# Editing a nanobody against a TNase-like domain-containing protein

Our target is a TNase-like domain-containing protein: MIVNVQPYNAIVVGKGYKCVSKFVFDGDTLKLDFKGFEFTARLQWIDTPETQNFKKSTEPAMLKHWAWAERAKTALMDLVYQKSIIAVPLEKDRFDRWVCDCYINRISAANNIQIQLCKAGLAVSYLPFGRHDFINRELVLLRGVITETANANRKKIGIWSEPNFILPADFKKLPYPSKPENQN

Our starting nanobody, numbered sequentially along its chain, is: QWQLVESGGGLVQAGGSLRLSCTASGRTYNIFAMGWYRQTAGNEREWVAYINYEGDTDYADSVKGRFTISRDNAKNTVYLQMNSLKPEDTAVYYCAAGTGSNRDPELWLEVGSWGQGTPVTVSS

In silico complex, binder last:
Amino acid sequence: MIVNVQPYNAIVVGKGYKCVSKFVFDGDTLKLDFKGFEFTARLQWIDTPETQNFKKSTEPAMLKHWAWAERAKTALMDLVYQKSIIAVPLEKDRFDRWVCDCYINRISAANNIQIQLCKAGLAVSYLPFGRHDFINRELVLLRGVITETANANRKKIGIWSEPNFILPADFKKLPYPSKPENQN
Amino acid sequence: QWQLVESGGGLVQAGGSLRLSCTASGRTYNIFAMGWYRQTAGNEREWVAYINYEGDTDYADSVKGRFTISRDNAKNTVYLQMNSLKPEDTAVYYCAAGTGSNRDPELWLEVGSWGQGTPVTVSS
């Protein structure tokens, strides 16, 4: 089929869309396809380690962080490879990505991608600020990502096995050169 | 794992043009970076050009302005348009591919295999 320009304003917030993965950019960001309409999905309420944004570094903490970023990316690639994905888009972020909850095959906590990444110690949950209007599906998901992040930490799974690992939120706050050549 | 097949090499006069292509086949899921290298007899392979899935490009100084890299993400194919060819461009050209996310062409080369290469000869 020739893919026409689909109006992406046809996305209905909170509706589940049966997608396939077109490309995984990092552990929490992927390109999905719904019937020829491609969009970038950002997985809600988790952070994975940040992929390398600079051409070079010899800093051990940076190299360790990037190595875990590649592991998180590979895990997401393996989870979504040749799978049917139900994406629930919730809002566009400031980078023009759809913040989504994503599920393999069907909507359930057991099939939720964010929970599975937290369980593997490859993602860190974070609390949504300023919201008090969660529906039951969202409450189950939020409890799941918090619980599995805490379990992975206690069991020293994934990033939690790494001594002095800089967590994604703290990594984003690290100082950069005043004029880096490329920032993404 | 993927296999890489280069094509498009040949004999050309100085000032001429060639278009190289390289297709990845097999398990090609999520190839992020692709690029070109070249090698002359008795020397190390030298990096020529880089392109990633998002379309970012970079070139060795010796080819900037003369060579253009492009890719077709759907076909896992990378191209190298070589214009204003010089005798110094004579080499065997190899492509490379990788899934790594870093933007440093020297670091994404954690790729398992090279193809046979495609010879380019530029006569004066």

Every structure and binding effect we discuss is computed, and none is measured.

## The binder's loops around target F23 and E70

The first mutant combines F32I, Y53N and R103L. Here's the takeaway: predicted binding deteriorates sharply. In the starting design, our baseline, binder F32 rests on target F23, binder Y53 lies against target F23 and F25, and binder R103 just grazes target Q52. The mutant cannot be placed reliably, so we have no new contacts to read. Stripping aromatic rings from an aromatic patch is a plausible cause.

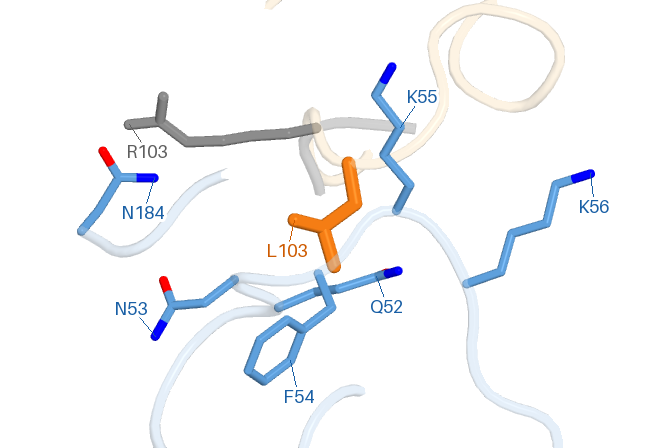
R103L laid onto the earlier pose, with the old side chain gray, the new one orange, and target residues including Q52, F54 and K56 blue. Here and below, any dashes link polar atoms that lie close in one sampled model; only those that persist from model to model count as bonds in the text.

Next come S101G and D104N, and the model suggests they leave affinity far lower than before. Binder S101 sits against target T51 and hydrogen-bonds to target E70 and K73, while binder D104 leans on target K56. No convincing complex emerges after the edits. Glycine has no hydroxyl to offer, and asparagine removes a negative charge beside a lysine, so either could matter.

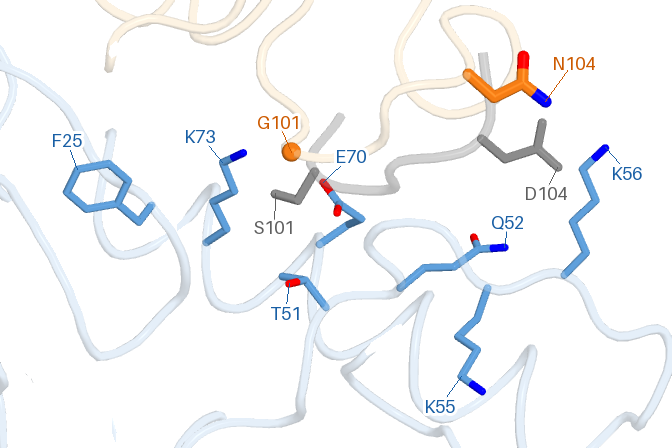
S101G and D104N, with target T51, K56, E70 and K73.

Relative to the baseline, Y53T with D58N greatly lowers predicted affinity. Threonine replaces the binder ring that covers target F23 and F25, and asparagine neutralizes the aspartate that forms a salt bridge with target K55. The mutant's position is uncertain, and we cannot separate the cost of lost packing from that of lost charge.

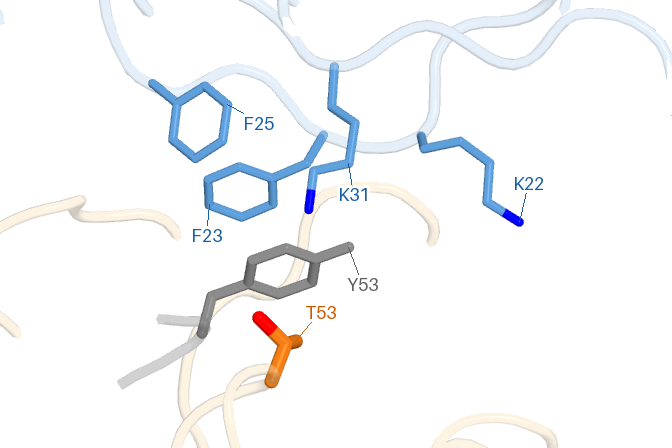
Y53T, with target K22, F23, F25 and K31.

## CDR1 and target V24, K73 and M77

Benchmarked against the baseline, the mutant carrying N30S and R103F ranks far lower for predicted binding. Binder N30 tucks among target F23, V24 and M77 and hydrogen-bonds to the V24 backbone. Serine may be too short to do the same. But the edit at binder 103, near target Q52, comes along too, and there is no trustworthy pose to inspect.

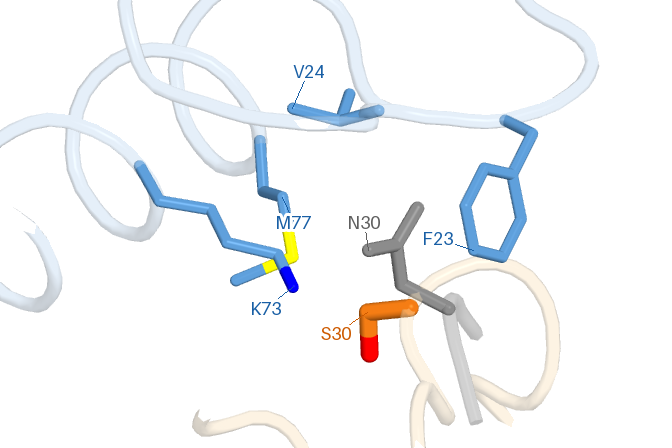
N30S, with target F23, V24, K73 and M77.

Now take Y29F with N30F. One would expect this mutant to bind much more weakly than the baseline. Binder Y29, lying against target M77 and Y81, keeps its ring and loses its hydroxyl. Binder N30 trades a small amide for a bulky ring that cannot replace its hydrogen bond. That seems the harsher change, although the model settles on no clear arrangement.

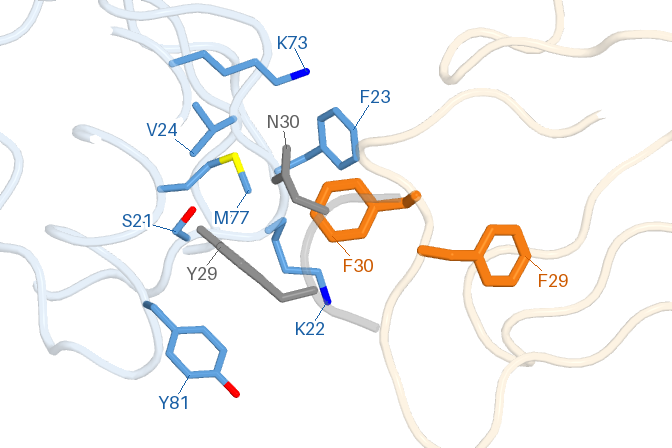
Y29F and N30F laid onto the earlier pose, with target F23, V24, M77 and Y81.

Our next mutant carries F32D, D56N and D104S. The takeaway: predicted binding improves. Binder D32 still touches target F23 and adds a salt bridge with target K73. Binder N56 settles against target F54, where the aspartate had no lasting contact. Binder S104 gives up the contact with target K56 and only brushes target Q52. The new charge pair is an attractive explanation, but the edits arrive together. We carry all three forward as the new baseline.

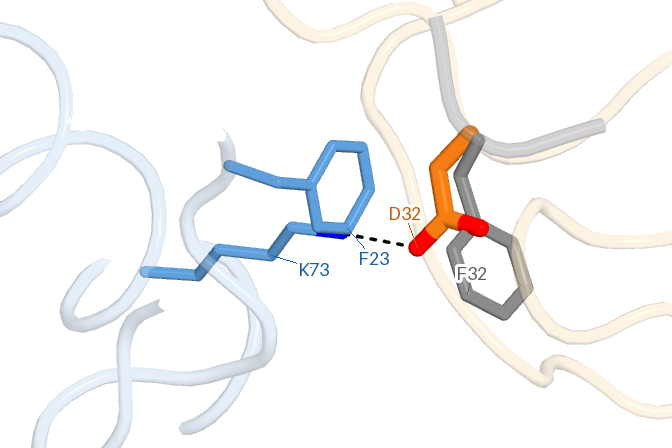
F32D, with target F23 and K73.

For N30I with Y53I, the model suggests affinity ends up far lower than before. In this baseline, binder Y53 hydrogen-bonds to target K31 as well as covering target F23 and F25, and binder N30 still holds the target V24 backbone. The mutant has no dependable pose. Isoleucine offers a greasy surface but no side-chain hydrogen bonds, so perhaps hydrophobicity alone is not enough here.

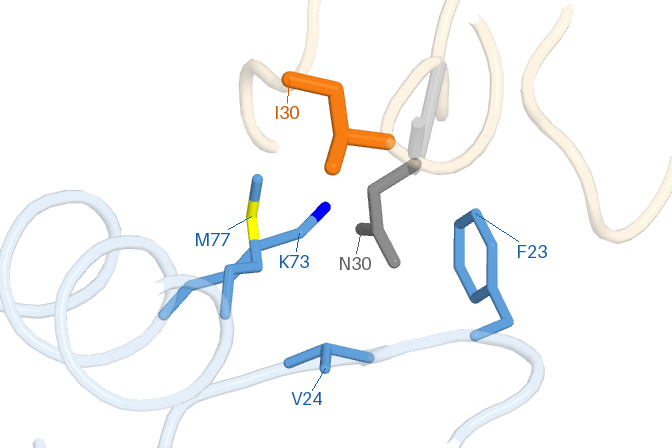
N30I laid onto the earlier pose, with target F23, V24, K73 and M77.

Against the same baseline, N30D with N56S steeply lowers computed affinity. Aspartate has nearly the shape of asparagine, but it cannot donate a side-chain hydrogen bond, and it would put a charge among target F23, V24 and M77. Serine, meanwhile, shortens the binder residue that meets target F54. With no reliable structure, both explanations remain inferences.

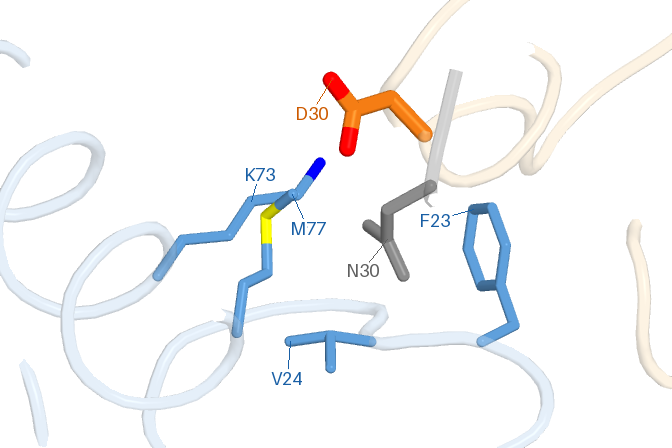
N30D, with target F23, V24, K73 and M77.

Set beside the baseline, the mutant with N30S, T99S and S104D ranks far lower for predicted binding. This time we can read the contacts. Binder S30 loses target F23 and V24, hydrogen bond included, and scarcely reaches target M77. Binder S99 keeps its backbone hydrogen bond to target K73 but loses threonine's packing on M77. Binder D104 finds no steady partner.

Elsewhere, binder Y29 swaps a hydrogen bond to the target M77 backbone for one to target S21, and binder Y53 loses its bond to target K31. A looser fit around target M77 may be much of the story.

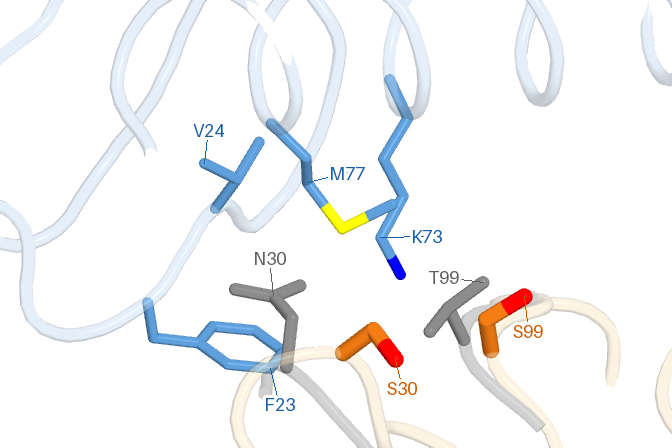
N30S and T99S, with target F23, V24, K73 and M77.

## CDR3 and the target's aromatic residues

Now consider L109K with V111T. One would expect this mutant to bind more tightly than the baseline. Neither binder position makes steady contact with the target, before or after, so the contacts do not explain the result. More polar side chains might suit the loop's shape or its exposure to water, but that is speculation. Both edits join the baseline.

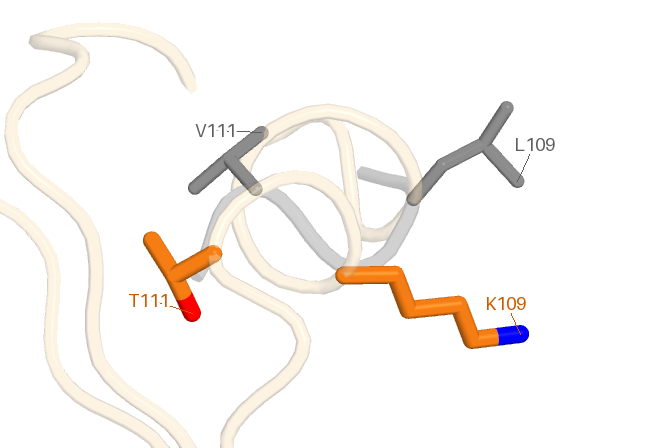
L109K and V111T, with the old binder laid onto the new pose and no target residue near enough to draw.

Here's the takeaway for Y53I with R103Y: modelled binding deteriorates. Binder I53 still lies against target F23 and F25 but loses the hydrogen bond to target K31. Binder Y103 keeps arginine's contact with target F54 while removing a positive charge near target K56. Any relief from that repulsion appears too small to offset what the pair of edits gives up.

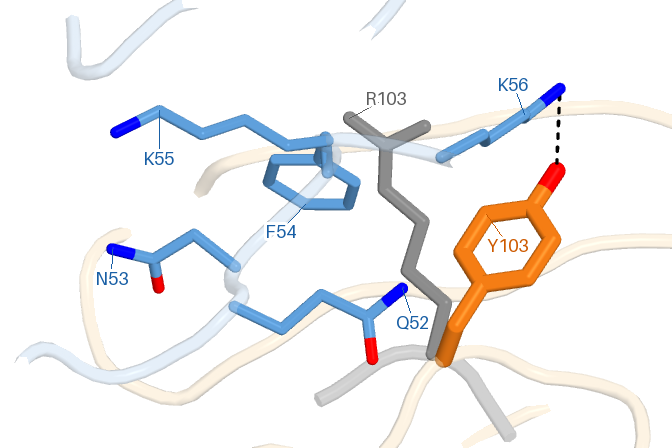
R103Y, with target Q52, N53, F54, K55 and K56.

The model suggests that N30W, E54W and R103I together leave affinity far below the baseline. Before the edits, binder N30 fits beside target V24, binder E54 rests on target F25, and binder R103 rests on target F54. Afterward, no pose stands out. Tryptophan may simply overfill the space that asparagine occupies, though the other edits could contribute.

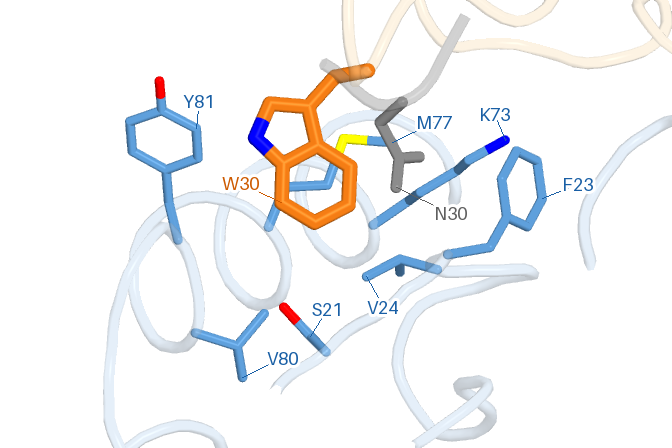
N30W, with target residues including F23, V24, M77 and Y81.

## Target K73 and the loop around target F54

Compared with the baseline, the combination of N30S, D32F and N56D markedly lowers predicted affinity. It returns binder positions 32 and 56 to their starting residues and shortens position 30. That removes the charge that pairs with target K73 and puts the contacts with target F54 and V24 at risk. The complex is too uncertain to tell us which matters most.

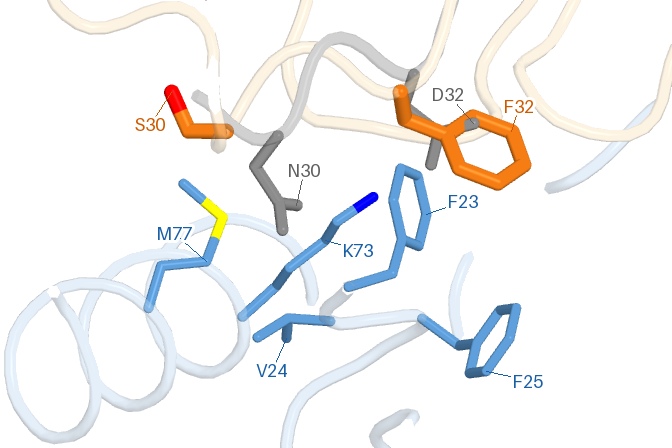
N30S and D32F, with target F23, V24, F25, K73 and M77.

Benchmarked against the baseline, D32S with R103K ranks far lower for computed binding. Binder S32 loses the salt bridge and only skims target F23 and K73. Binder K103 lies against target N53 and F54 and gains a backbone-to-backbone hydrogen bond with N53. But the binder shifts: its Y29 loses the bond to the target M77 backbone, its Y50 leaves target F54, and its Y53 leaves target F25. So binder D32 may help hold the wider interface in register.

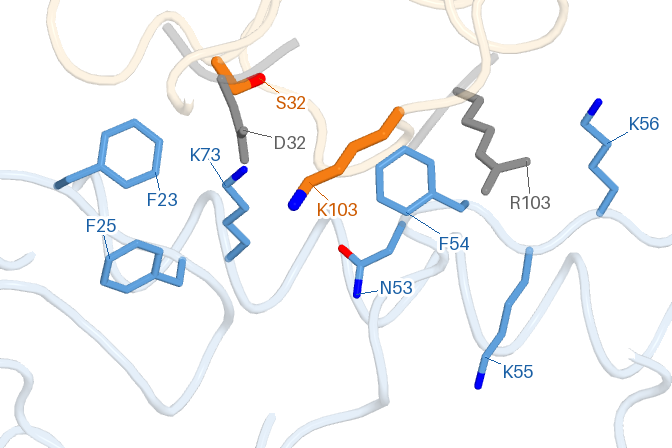
D32S and R103K, with target F23, N53, F54, K56 and K73.

Then we have D32A, Y53E and G100K. One would expect much weaker binding than the baseline's. Alanine cannot pair with target K73, and glutamate puts a charge where tyrosine covers target F23 and F25. Binder G100 lightly touches target E70 and K73, so a lysine there might attract the first, repel the second, or crowd both. The model gives no firm placement to decide among these.

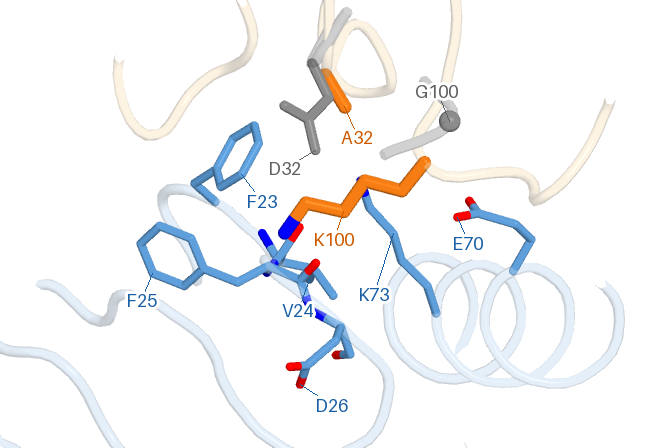
D32A and G100K laid onto the earlier pose, with target F23, F25, E70 and K73.

For I31M with N56I, the takeaway is that predicted binding deteriorates. Binder position 31 grazes target F23 either way, and binder position 56 stays against target F54. Elsewhere, binder N102 gains contact with target E70, while binder Y50 loses target F54. Branched isoleucine might disturb the fit around that ring, but the contacts offer no clear explanation.

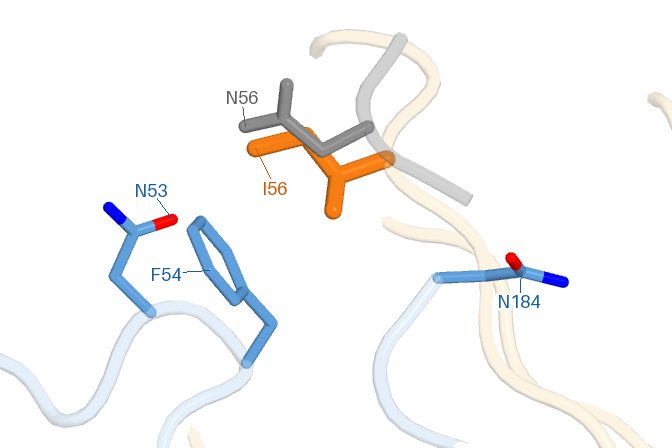
N56I, with target N53, F54 and N184.

With D32F and R103T, the model suggests affinity is far lower than before. Binder F32 keeps contact with target F23 but cannot form the salt bridge with target K73. Binder T103 trades target F54 for target N53, hydrogen-bonding to its backbone, and binder S101 gains a backbone bond there too. Binder Y29, however, loses its bond to the target M77 backbone. Once more, new bonds to target N53 seem unable to make up for the losses.

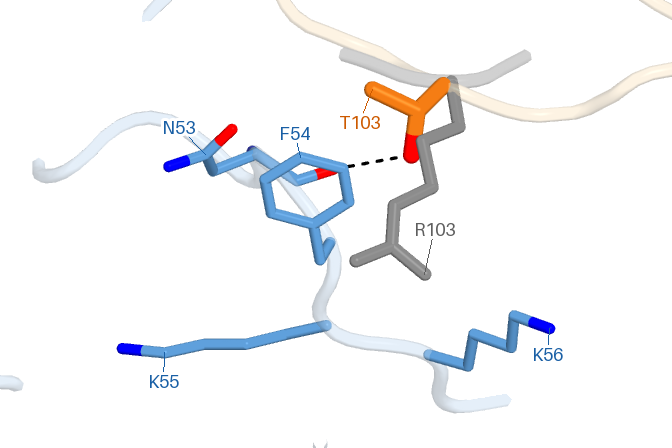
R103T, with target N53, F54, K55 and K56.

## The whole interface

The best design overall carries F32D, D56N, D104S, L109K and V111T. It is predicted to bind far better than the start, and its interface is modelled with confidence.

Its sequence is: QWQLVESGGGLVQAGGSLRLSCTASGRTYNIDAMGWYRQTAGNEREWVAYINYEGNTDYADSVKGRFTISRDNAKNTVYLQMNSLKPEDTAVYYCAAGTGSNRSPELWKETGSWGQGTPVTVSS

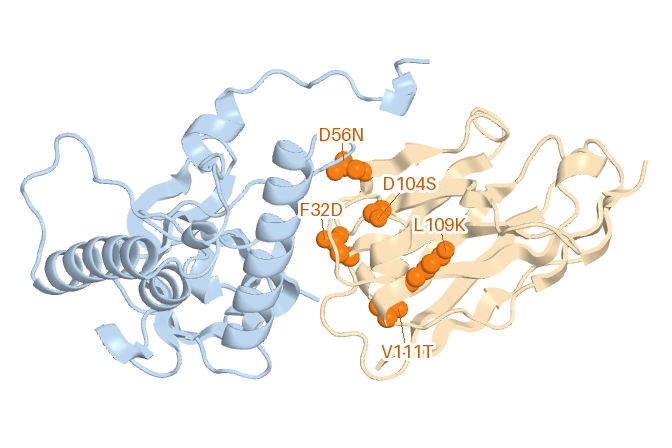
The final complex, with the target pale blue, the binder pale orange, and side chains that differ from the start as orange spheres.

So what does this target want? Every mutant changes several positions, so our reading of any one residue is an inference. In the binder's CDR1, the predictions favor a compact, neutral amide at N30, fitting among target F23, V24 and M77 and bonding to the V24 backbone. They favor a negative charge at binder D32, opposite target K73, and retain binder Y29 against target M77 and Y81.

In CDR2, they favor tyrosine at binder 53, with a ring for target F23 and F25 and a hydrogen bond for target K31. Binder E54 also rests on target F25, while binder Y50, N56 and D58 gather around target F54, joined by binder R103.

In CDR3, the favored design keeps small hydroxyl-bearing residues: binder T99 against target K73 and M77, and binder S101 bonded to target E70. The polar binder pair K109 and T111 is also favored, for reasons the contacts do not reveal.

The predictions argue against shrinking, enlarging or charging binder N30, neutralizing binder D32, or stripping the ring from binder Y53. They also caution against chasing new bonds to target N53 at the expense of the fit around target F23, K73 and M77.